The target was a GIY-YIG nuclease family protein from Bacteroidota.

Target sequence: MRQYNFFTYILTNHDRTVLYTGVTKDLEIRLIQHYFGSDNKDSFTAKYKCFYLVWFERHQYVQHAIDKEKQIKGLSRNKKIAMIEAENKNWTFLNKEIMEWPPIDPRADSSLRSE

Starting nanobody (VHH), numbered sequentially along the chain: EVQLVESGGGLVQAGDSLRLSCTASGRVDSIDFMAWFRQAPGKEREFVSVIRLYKDKPDYADSVRGRFSISADSAKNTVYLQMNSLKPEDTAVYYCAVGFGALSRDLELAEKWDHWGQGTQVTVSS

Computed backbone of the complex, before any changes:
């Protein structure tokens, strides 16, 4: 089946002081990868503990998600904050909208293994 | 700028089934939720069912749970409501709604939705 769901997303740390922008075709798997550090302890999200989803947008087409990611990465911090607060005024962590949180270590859970 | 077209309503007898469809067009790229509400004569529009377009995690009003089933086809930007074991109290105009936002709070409240279809009449006779 063709993939019709792509996601642009923003993560933050617990204190909401650092922002990370990404794109994925599987937001649940990607959140798990960020949380456990997926073999890259030096990644931005691992270093700053940016595990908490505060904004995301579904796109039917991958290029639209990529274009949105580029747009967001070009915004000033104040404009990113305004964009987040327009939909998520209280900076609620949205991880539970996507999956059970905190996640189970994928090395111990065969239901999350994929090729 | 999003348009919603419902179909599948009609007159049926108690115990019958109907399947409603709603197709979105225009601004569909970032739809998160699609929902069904209904309005009986003299009553407020009430929640029936909702689904996140890209995740099979439906929710239902208690009055229809177990009898109605919502599903979505994200490739067609279409939501369906399969209504089984229909009762006269299910008689209403059924409205489709879409939501552009990640949060699932207060989705049962009609005032949280800004984008509605024209409605389709379902009439269940005894």
């Amino acid at each position: 089946m063709r993939q019709y769901n792509f996601f642009t997303y923003i993560l933050t740390n617990h204190d909401r002081t650092v922002l990370y922008t990404g794109v994925t075709k599987d937001l649940e798997i990607r959140l798990i990868q960020h949380y456990f550090g997926s073999d890259n302890k030096d990644s931005f999200t691992a270093k700053y503990k940016c595990f908490y989803l505060v904004w995301f947008e579904r796109h039917q087409y991958v290029q639209h998600a990529i274009d949105k990611e580029k747009q967001i990465k070009g915004l000033s911090r104040n404009k990113k904050i305004a964009m987040i607060e327009a939909e998520n005024k209280n900076w609620t962590f949205l991880n539970k909208e996507i999956m059970e949180w905190p996640p189970i270590d994928p090395r111990a859970d065969s239901s999350l293994r994929s090729e | 700028e999003v348009q919603l077209v419902e179909s599948g309503g009609g007159l049926v007898q108690a115990g019958d089934s109907l399947r409603l469809s709603c197709t979105a067009s225009g601004r569909v790229d970032s739809i998160d939720f699609m929902a069904w509400f209904r309005q009986a004569p003299g009553k407020e529009r009430e929640f029936v069912s909702v689904i996140r377009l890209y995740k099979d995690k439906p929710d239902y009003a208690d009055s229809v749970r177990g009898r109605f089933s919502i599903s979505a086809d994200s490739a067609k930007n279409t939501v369906y409501l399969q209504m089984n074991s229909l009762k006269p109290e299910d008689t209403a105009v059924y409205y489709c709604a879409v939501g552009f936002g990640a949060l699932s709070r207060d989705l049962e409240l009609a005032e949280k939705w800004d984008h509605w279809g024209q409605g389709t009449q379902v009439t269940v006779s005894s």

All structures, and all verdicts on whether an edit strengthened, weakened or preserved binding, were computed rather than measured.

The first candidate, Ala102Asn in the binder's CDR3, left predicted binding unchanged. Alanine had rested against target Phe56. Asparagine kept that contact and added hydrogen bonds to the Phe56 backbone and to target Glu87. A polar group must shed water to form such bonds, which may have cancelled their benefit. The starting design remained the current lead.

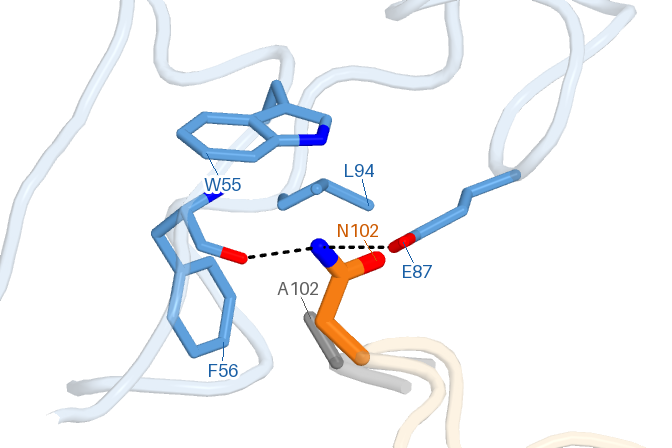
Ala102Asn is shown with the old side chain in gray, the new one in orange, and target Trp55, Phe56, Glu87 and Leu94 in blue. The close-ups each come from a single predicted structure, whose polar contacts are dashed; the text goes by what most predictions agree on, which may be fewer bonds.

Tyr54Asn, in CDR2, was predicted to impair binding severely. The tyrosine had lain against target Asn5, Phe7 and Arg58, and without it the binder could not be placed reliably. Asparagine was probably too small and polar to replace the ring.

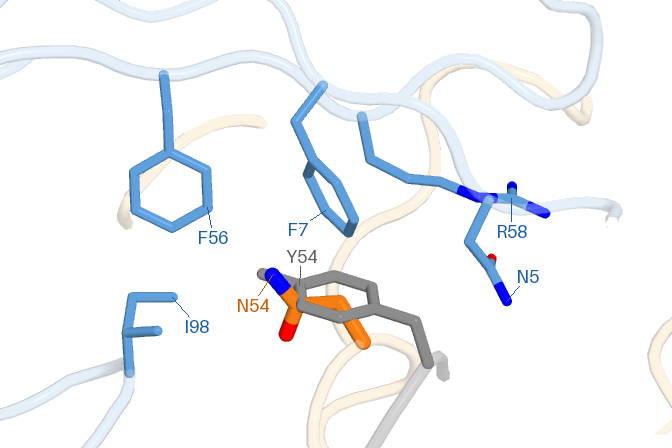
Tyr54Asn is overlaid on the earlier pose, beside target Asn5, Phe7, Phe56, Arg58 and Ile98.

With Arg105Asn in CDR3, predicted affinity decreased sharply. The contacts did not explain this: Arg105 had no stable partner on the target, and the variant gave no dependable complex. The arginine may have supported the loop's shape or complemented the acidic target surface nearby.

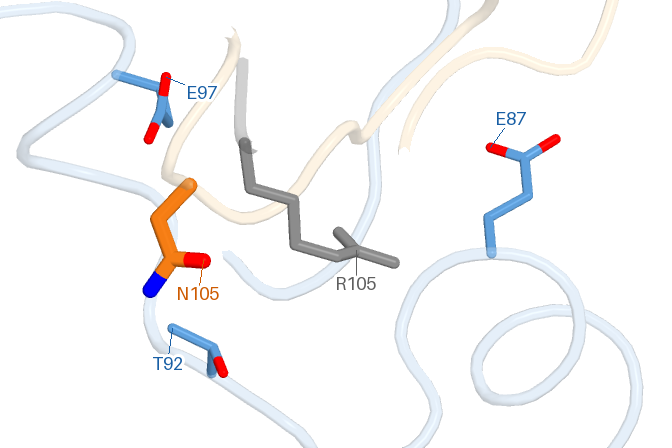
Arg105Asn is shown with target Glu87, Thr92 and Glu97.

Tyr54Gly made a far poorer predicted binder, with no well-defined binding mode. Glycine removed the side chain that had met target Asn5, Phe7 and Arg58. Together with the asparagine result, this suggested that the position needed a large packing surface.

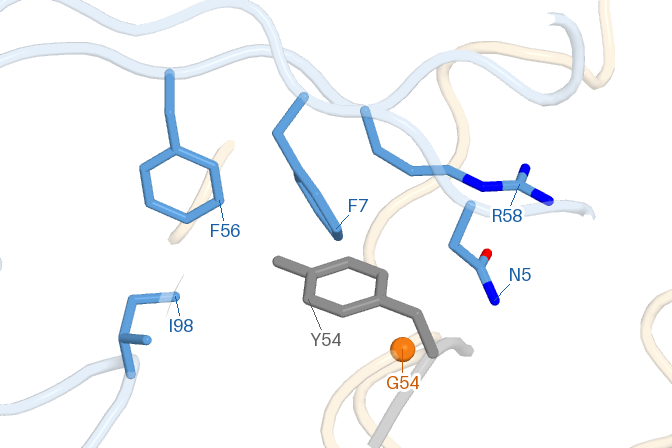
Tyr54Gly is superimposed on the earlier pose, near target Asn5, Phe7 and Arg58.

Ser30Gly, in CDR1, was predicted to improve binding. Serine had leaned on target Glu57, whereas glycine formed a backbone-to-backbone hydrogen bond with target Arg58. Neighboring bonds shifted too: binder Val28 and Asp29 lost backbone hydrogen bonds, while framework Ser74 and Asn77 gained bonds to target Arg58, and Ala75 to target Gln60. Glycine's small size and flexibility plausibly let the loop settle against the target strand. This candidate became the current lead.

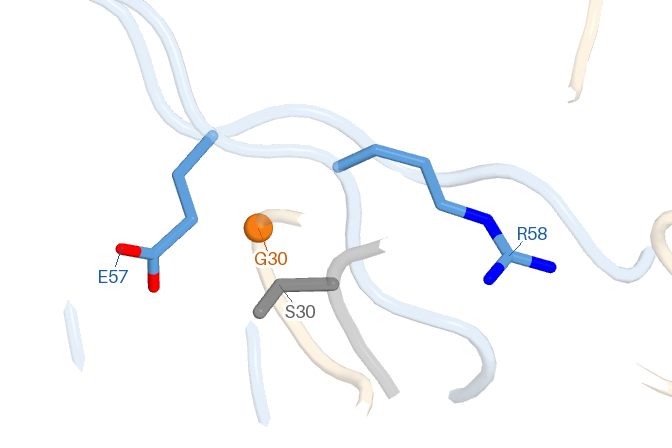
Ser30Gly is shown beside target Glu57 and Arg58.

Predicted binding was greatly reduced by Asp29Thr/Tyr54Phe, in CDR1 and CDR2. Binder Asp29 had touched target His59 and hydrogen-bonded to His64 and the Gln60 backbone, while binder Tyr54 had contacted target Phe7, Phe56 and Arg58. The candidate lost both a carboxylate and a phenolic hydroxyl and yielded no trustworthy complex, so either edit could have been responsible.

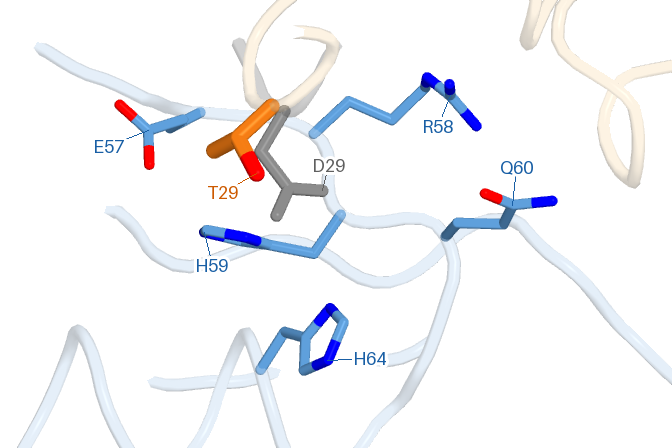
Asp29Thr is shown near target His59, Gln60 and His64.

Asp29Arg/Phe100Leu also lowered predicted affinity steeply, leaving the binder's placement uncertain. Phe100, in CDR3, had only grazed target Glu87. The likelier cause, though not isolated, was the exchange of a short hydrogen-bond acceptor for a long cation beside target His59 and His64.

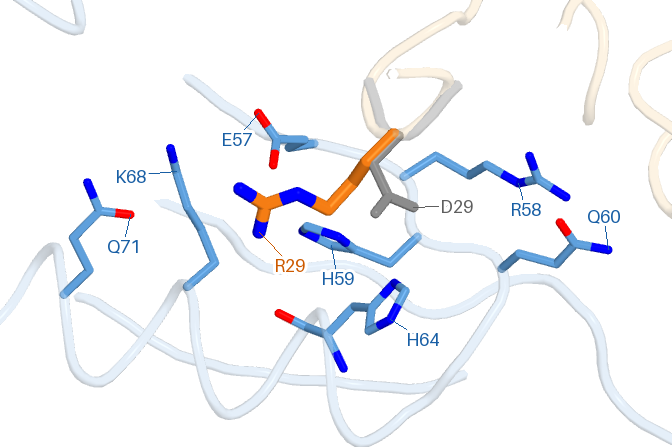
Asp29Arg is overlaid on the earlier pose, among target residues including His59, Gln60, His64 and Lys68.

Arg52Ser/Ala102Leu was a much poorer predicted binder. Serine could not preserve the salt bridge from CDR2 Arg52 to target Glu97, and leucine added bulk where alanine had met target Phe56. No reliable arrangement emerged, and this candidate alone could not separate the two effects.

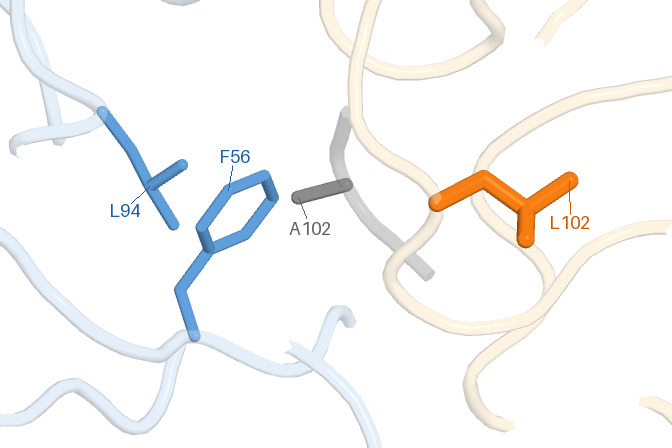
Ala102Leu is shown with target Phe56 and Leu94.

Arg52Ile/Leu103Phe was likewise predicted to impair binding heavily. The salt bridge to target Glu97 was again removed, and a rigid ring replaced the CDR3 leucine that had lain against target Thr92 and Leu94. The complex was too uncertain to interpret, but the shared loss of Arg52 suggested that its charge mattered.

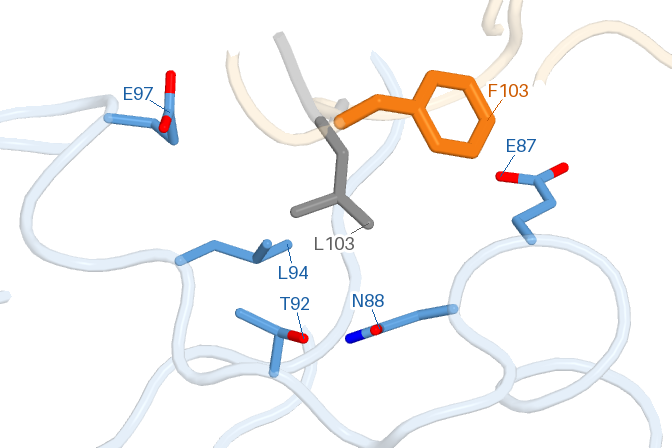
Leu103Phe is shown near target Thr92, Leu94 and Glu97.

With Asp32His/Phe100Thr, predicted affinity increased greatly. In CDR1, Asp32 had scarcely reached target Phe56, whereas histidine packed against Phe56 and Arg58 and hydrogen-bonded to the Arg58 backbone. Binder Thr100, like the phenylalanine before it, only brushed target Glu87. Elsewhere in the binder, Arg52 gained a bond to the target's Glu97 backbone, Leu53 met target Arg58 and Ala102 met target Leu94, although Asp29 lost its bond to the target's Gln60 backbone. Histidine, whose ring can both pack and hydrogen-bond, offered a plausible explanation, but neither edit was tested alone. Both joined Ser30Gly in the current lead.

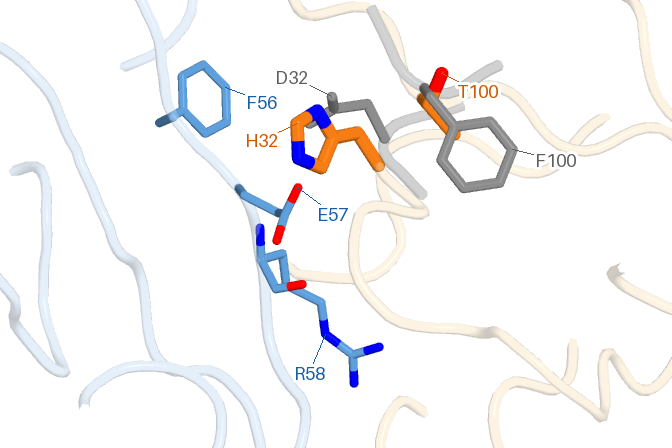
Asp32His/Phe100Thr is shown with target Phe56, Glu57 and Arg58.

Arg52Leu/Ser104Glu strongly reduced predicted binding. Both original residues had held target Glu97, Arg52 through a salt bridge and a bond to its backbone, and CDR3 Ser104 through hydrogen bonds. Leu52 found no lasting partner. Glu104 kept a backbone hydrogen bond but brought its negative charge close to Glu97, so attraction had probably given way to repulsion.

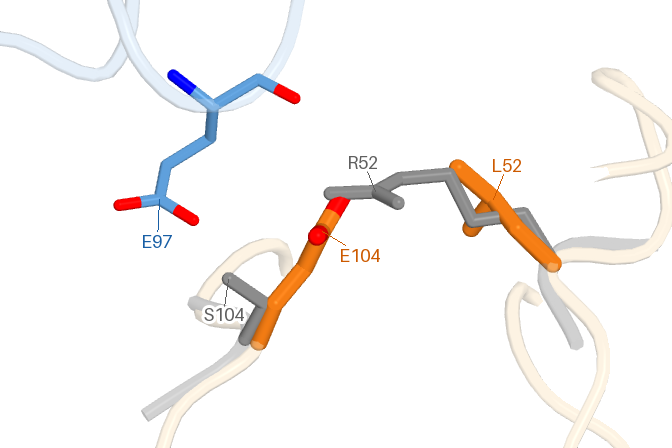
Arg52Leu/Ser104Glu is shown with target Glu97.

Predicted binding was essentially unchanged by Leu103Ile. Leucine had touched target Leu94 and Glu97, while isoleucine kept only Leu94, and binder Arg52 lost its bond to the Glu97 backbone. These lost contacts apparently contributed little. The edit was not carried forward.

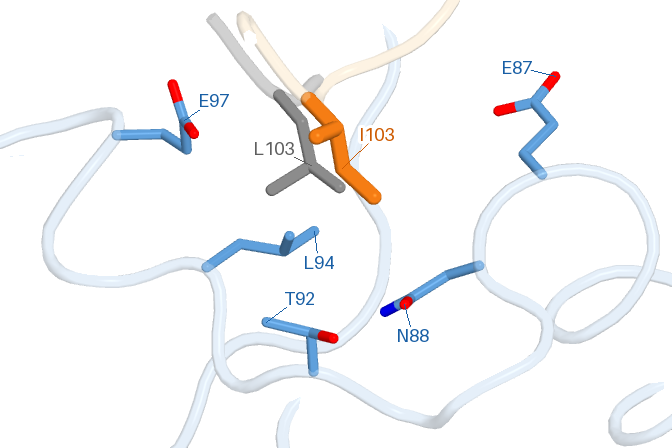
Leu103Ile is shown beside target Thr92, Leu94 and Glu97.

Gly30Lys/Tyr54Trp gave a poorer predicted binder. Lysine packed against target Glu57 and formed a salt bridge with it, but glycine's backbone bond to target Arg58 disappeared. Tryptophan kept the tyrosine's contacts with target Asn5, Phe7, Phe56 and Arg58 and added Ile98. Binder Val28 and Asp29 regained hydrogen bonds, while Ser74 and Ala75 lost backbone bonds and Leu53 left target Arg58. This looked like a partial reversal of the rearrangement that had accompanied Ser30Gly.

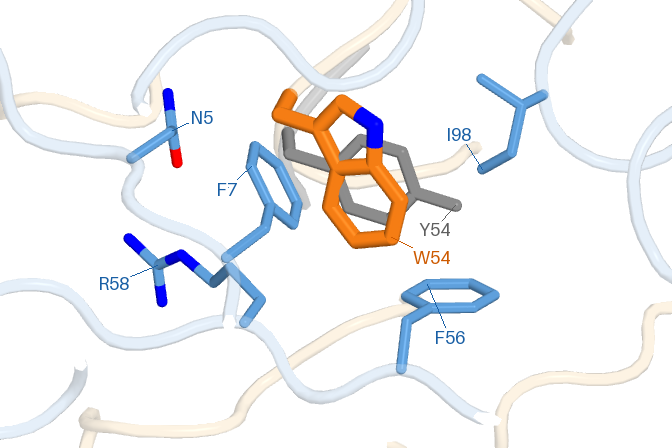
Tyr54Trp is shown among target Asn5, Phe7, Phe56, Arg58 and Ile98.

Gly30Lys alone, made on the same current lead, caused a large decrease in predicted affinity. Lysine again traded the backbone bond with target Arg58 for a salt bridge with Glu57. Binder Tyr54 and Asn77 also lost contact with Arg58, and binder Leu103 with target Glu97. Since glycine had outperformed both serine and lysine, close backbone approach seemed worth more here than side-chain contact. The milder loss in the preceding candidate suggested that Trp54 had partly offset the lysine.

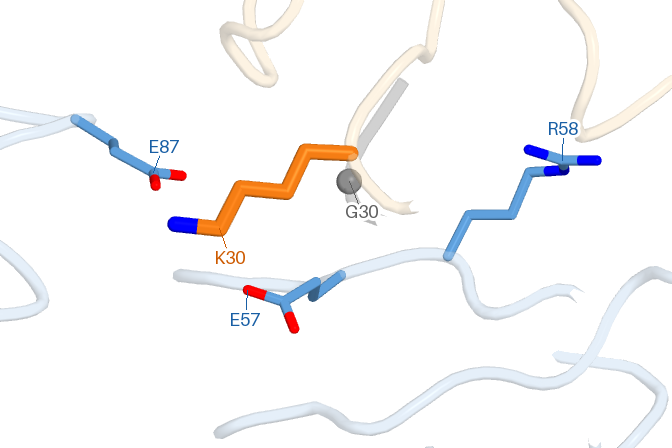
Gly30Lys is shown with target Glu57, Arg58 and Glu87.

Ala102Leu/Leu103Ala improved predicted binding. Ala102 had contacted target Phe56 and Leu94, and leucine extended this patch to Trp55 and Glu87. Ala103 gave up the former leucine's contacts with target Leu94 and Glu97. Binder Tyr54 exchanged its packing against target Asn5 and Arg58 for packing and a hydrogen bond with Glu97, while binder Arg52 lost its bond to that residue's backbone. Hydrophobic bulk appeared better placed at position 102 than at 103, although the edits were not separated. The result also pointed to Arg52Ser as the likelier problem in Arg52Ser/Ala102Leu. This candidate became the current lead.

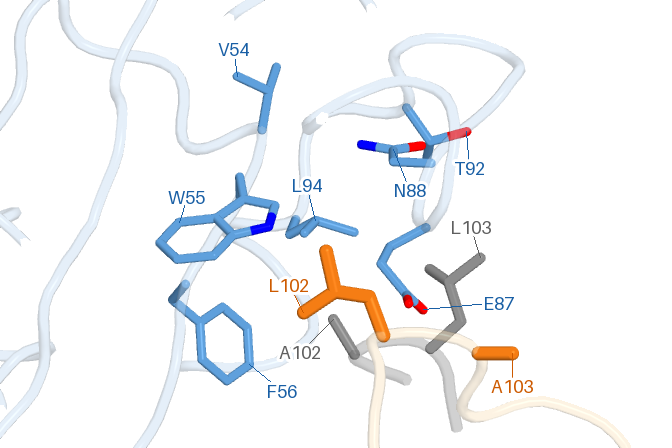
Ala102Leu/Leu103Ala is shown near target Trp55, Phe56, Glu87 and Leu94.

The best design overall was Ser30Gly/Asp32His/Phe100Thr/Ala102Leu/Leu103Ala, a far better predicted binder than the starting nanobody, with a confidently modelled interface.

Final sequence: EVQLVESGGGLVQAGDSLRLSCTASGRVDGIHFMAWFRQAPGKEREFVSVIRLYKDKPDYADSVRGRFSISADSAKNTVYLQMNSLKPEDTAVYYCAVGTGLASRDLELAEKWDHWGQGTQVTVSS

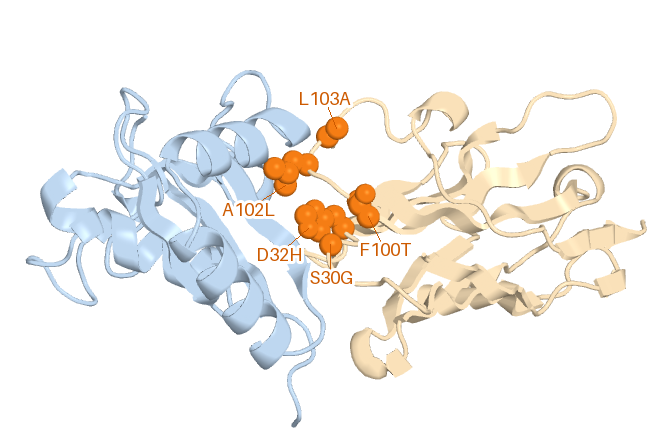
The final complex is shown with the target in pale blue, the binder in pale orange, and the side chains that differ from the start as orange spheres.

The predictions favored a binder whose CDR1 lay close along the target strand from Phe56 to His59. This meant glycine at binder position 30 for backbone pairing with target Arg58, histidine at 32 for packing and hydrogen bonding, and aspartate at 29 facing target His59 and His64. Framework Ser74, Ala75 and Asn77 extended the interface across target Tyr4, Asn5 and Gln60, though they were never varied.

They also favored a large aromatic residue at binder position 54, against target Phe7, Phe56 and Ile98, and leucine at 102, against target Trp55, Phe56 and Leu94, paired with a small residue at 103. Target Glu97 was best met by a positive charge at binder position 52 and a neutral hydrogen-bond donor at 104. The changes to avoid were a long side chain at 30, a small one at 54 and, on the evidence of paired edits, an acid at 104 or the loss of Asp29 or Arg52. The predictions also favored keeping binder Arg105, even though it made no persistent contact with the target.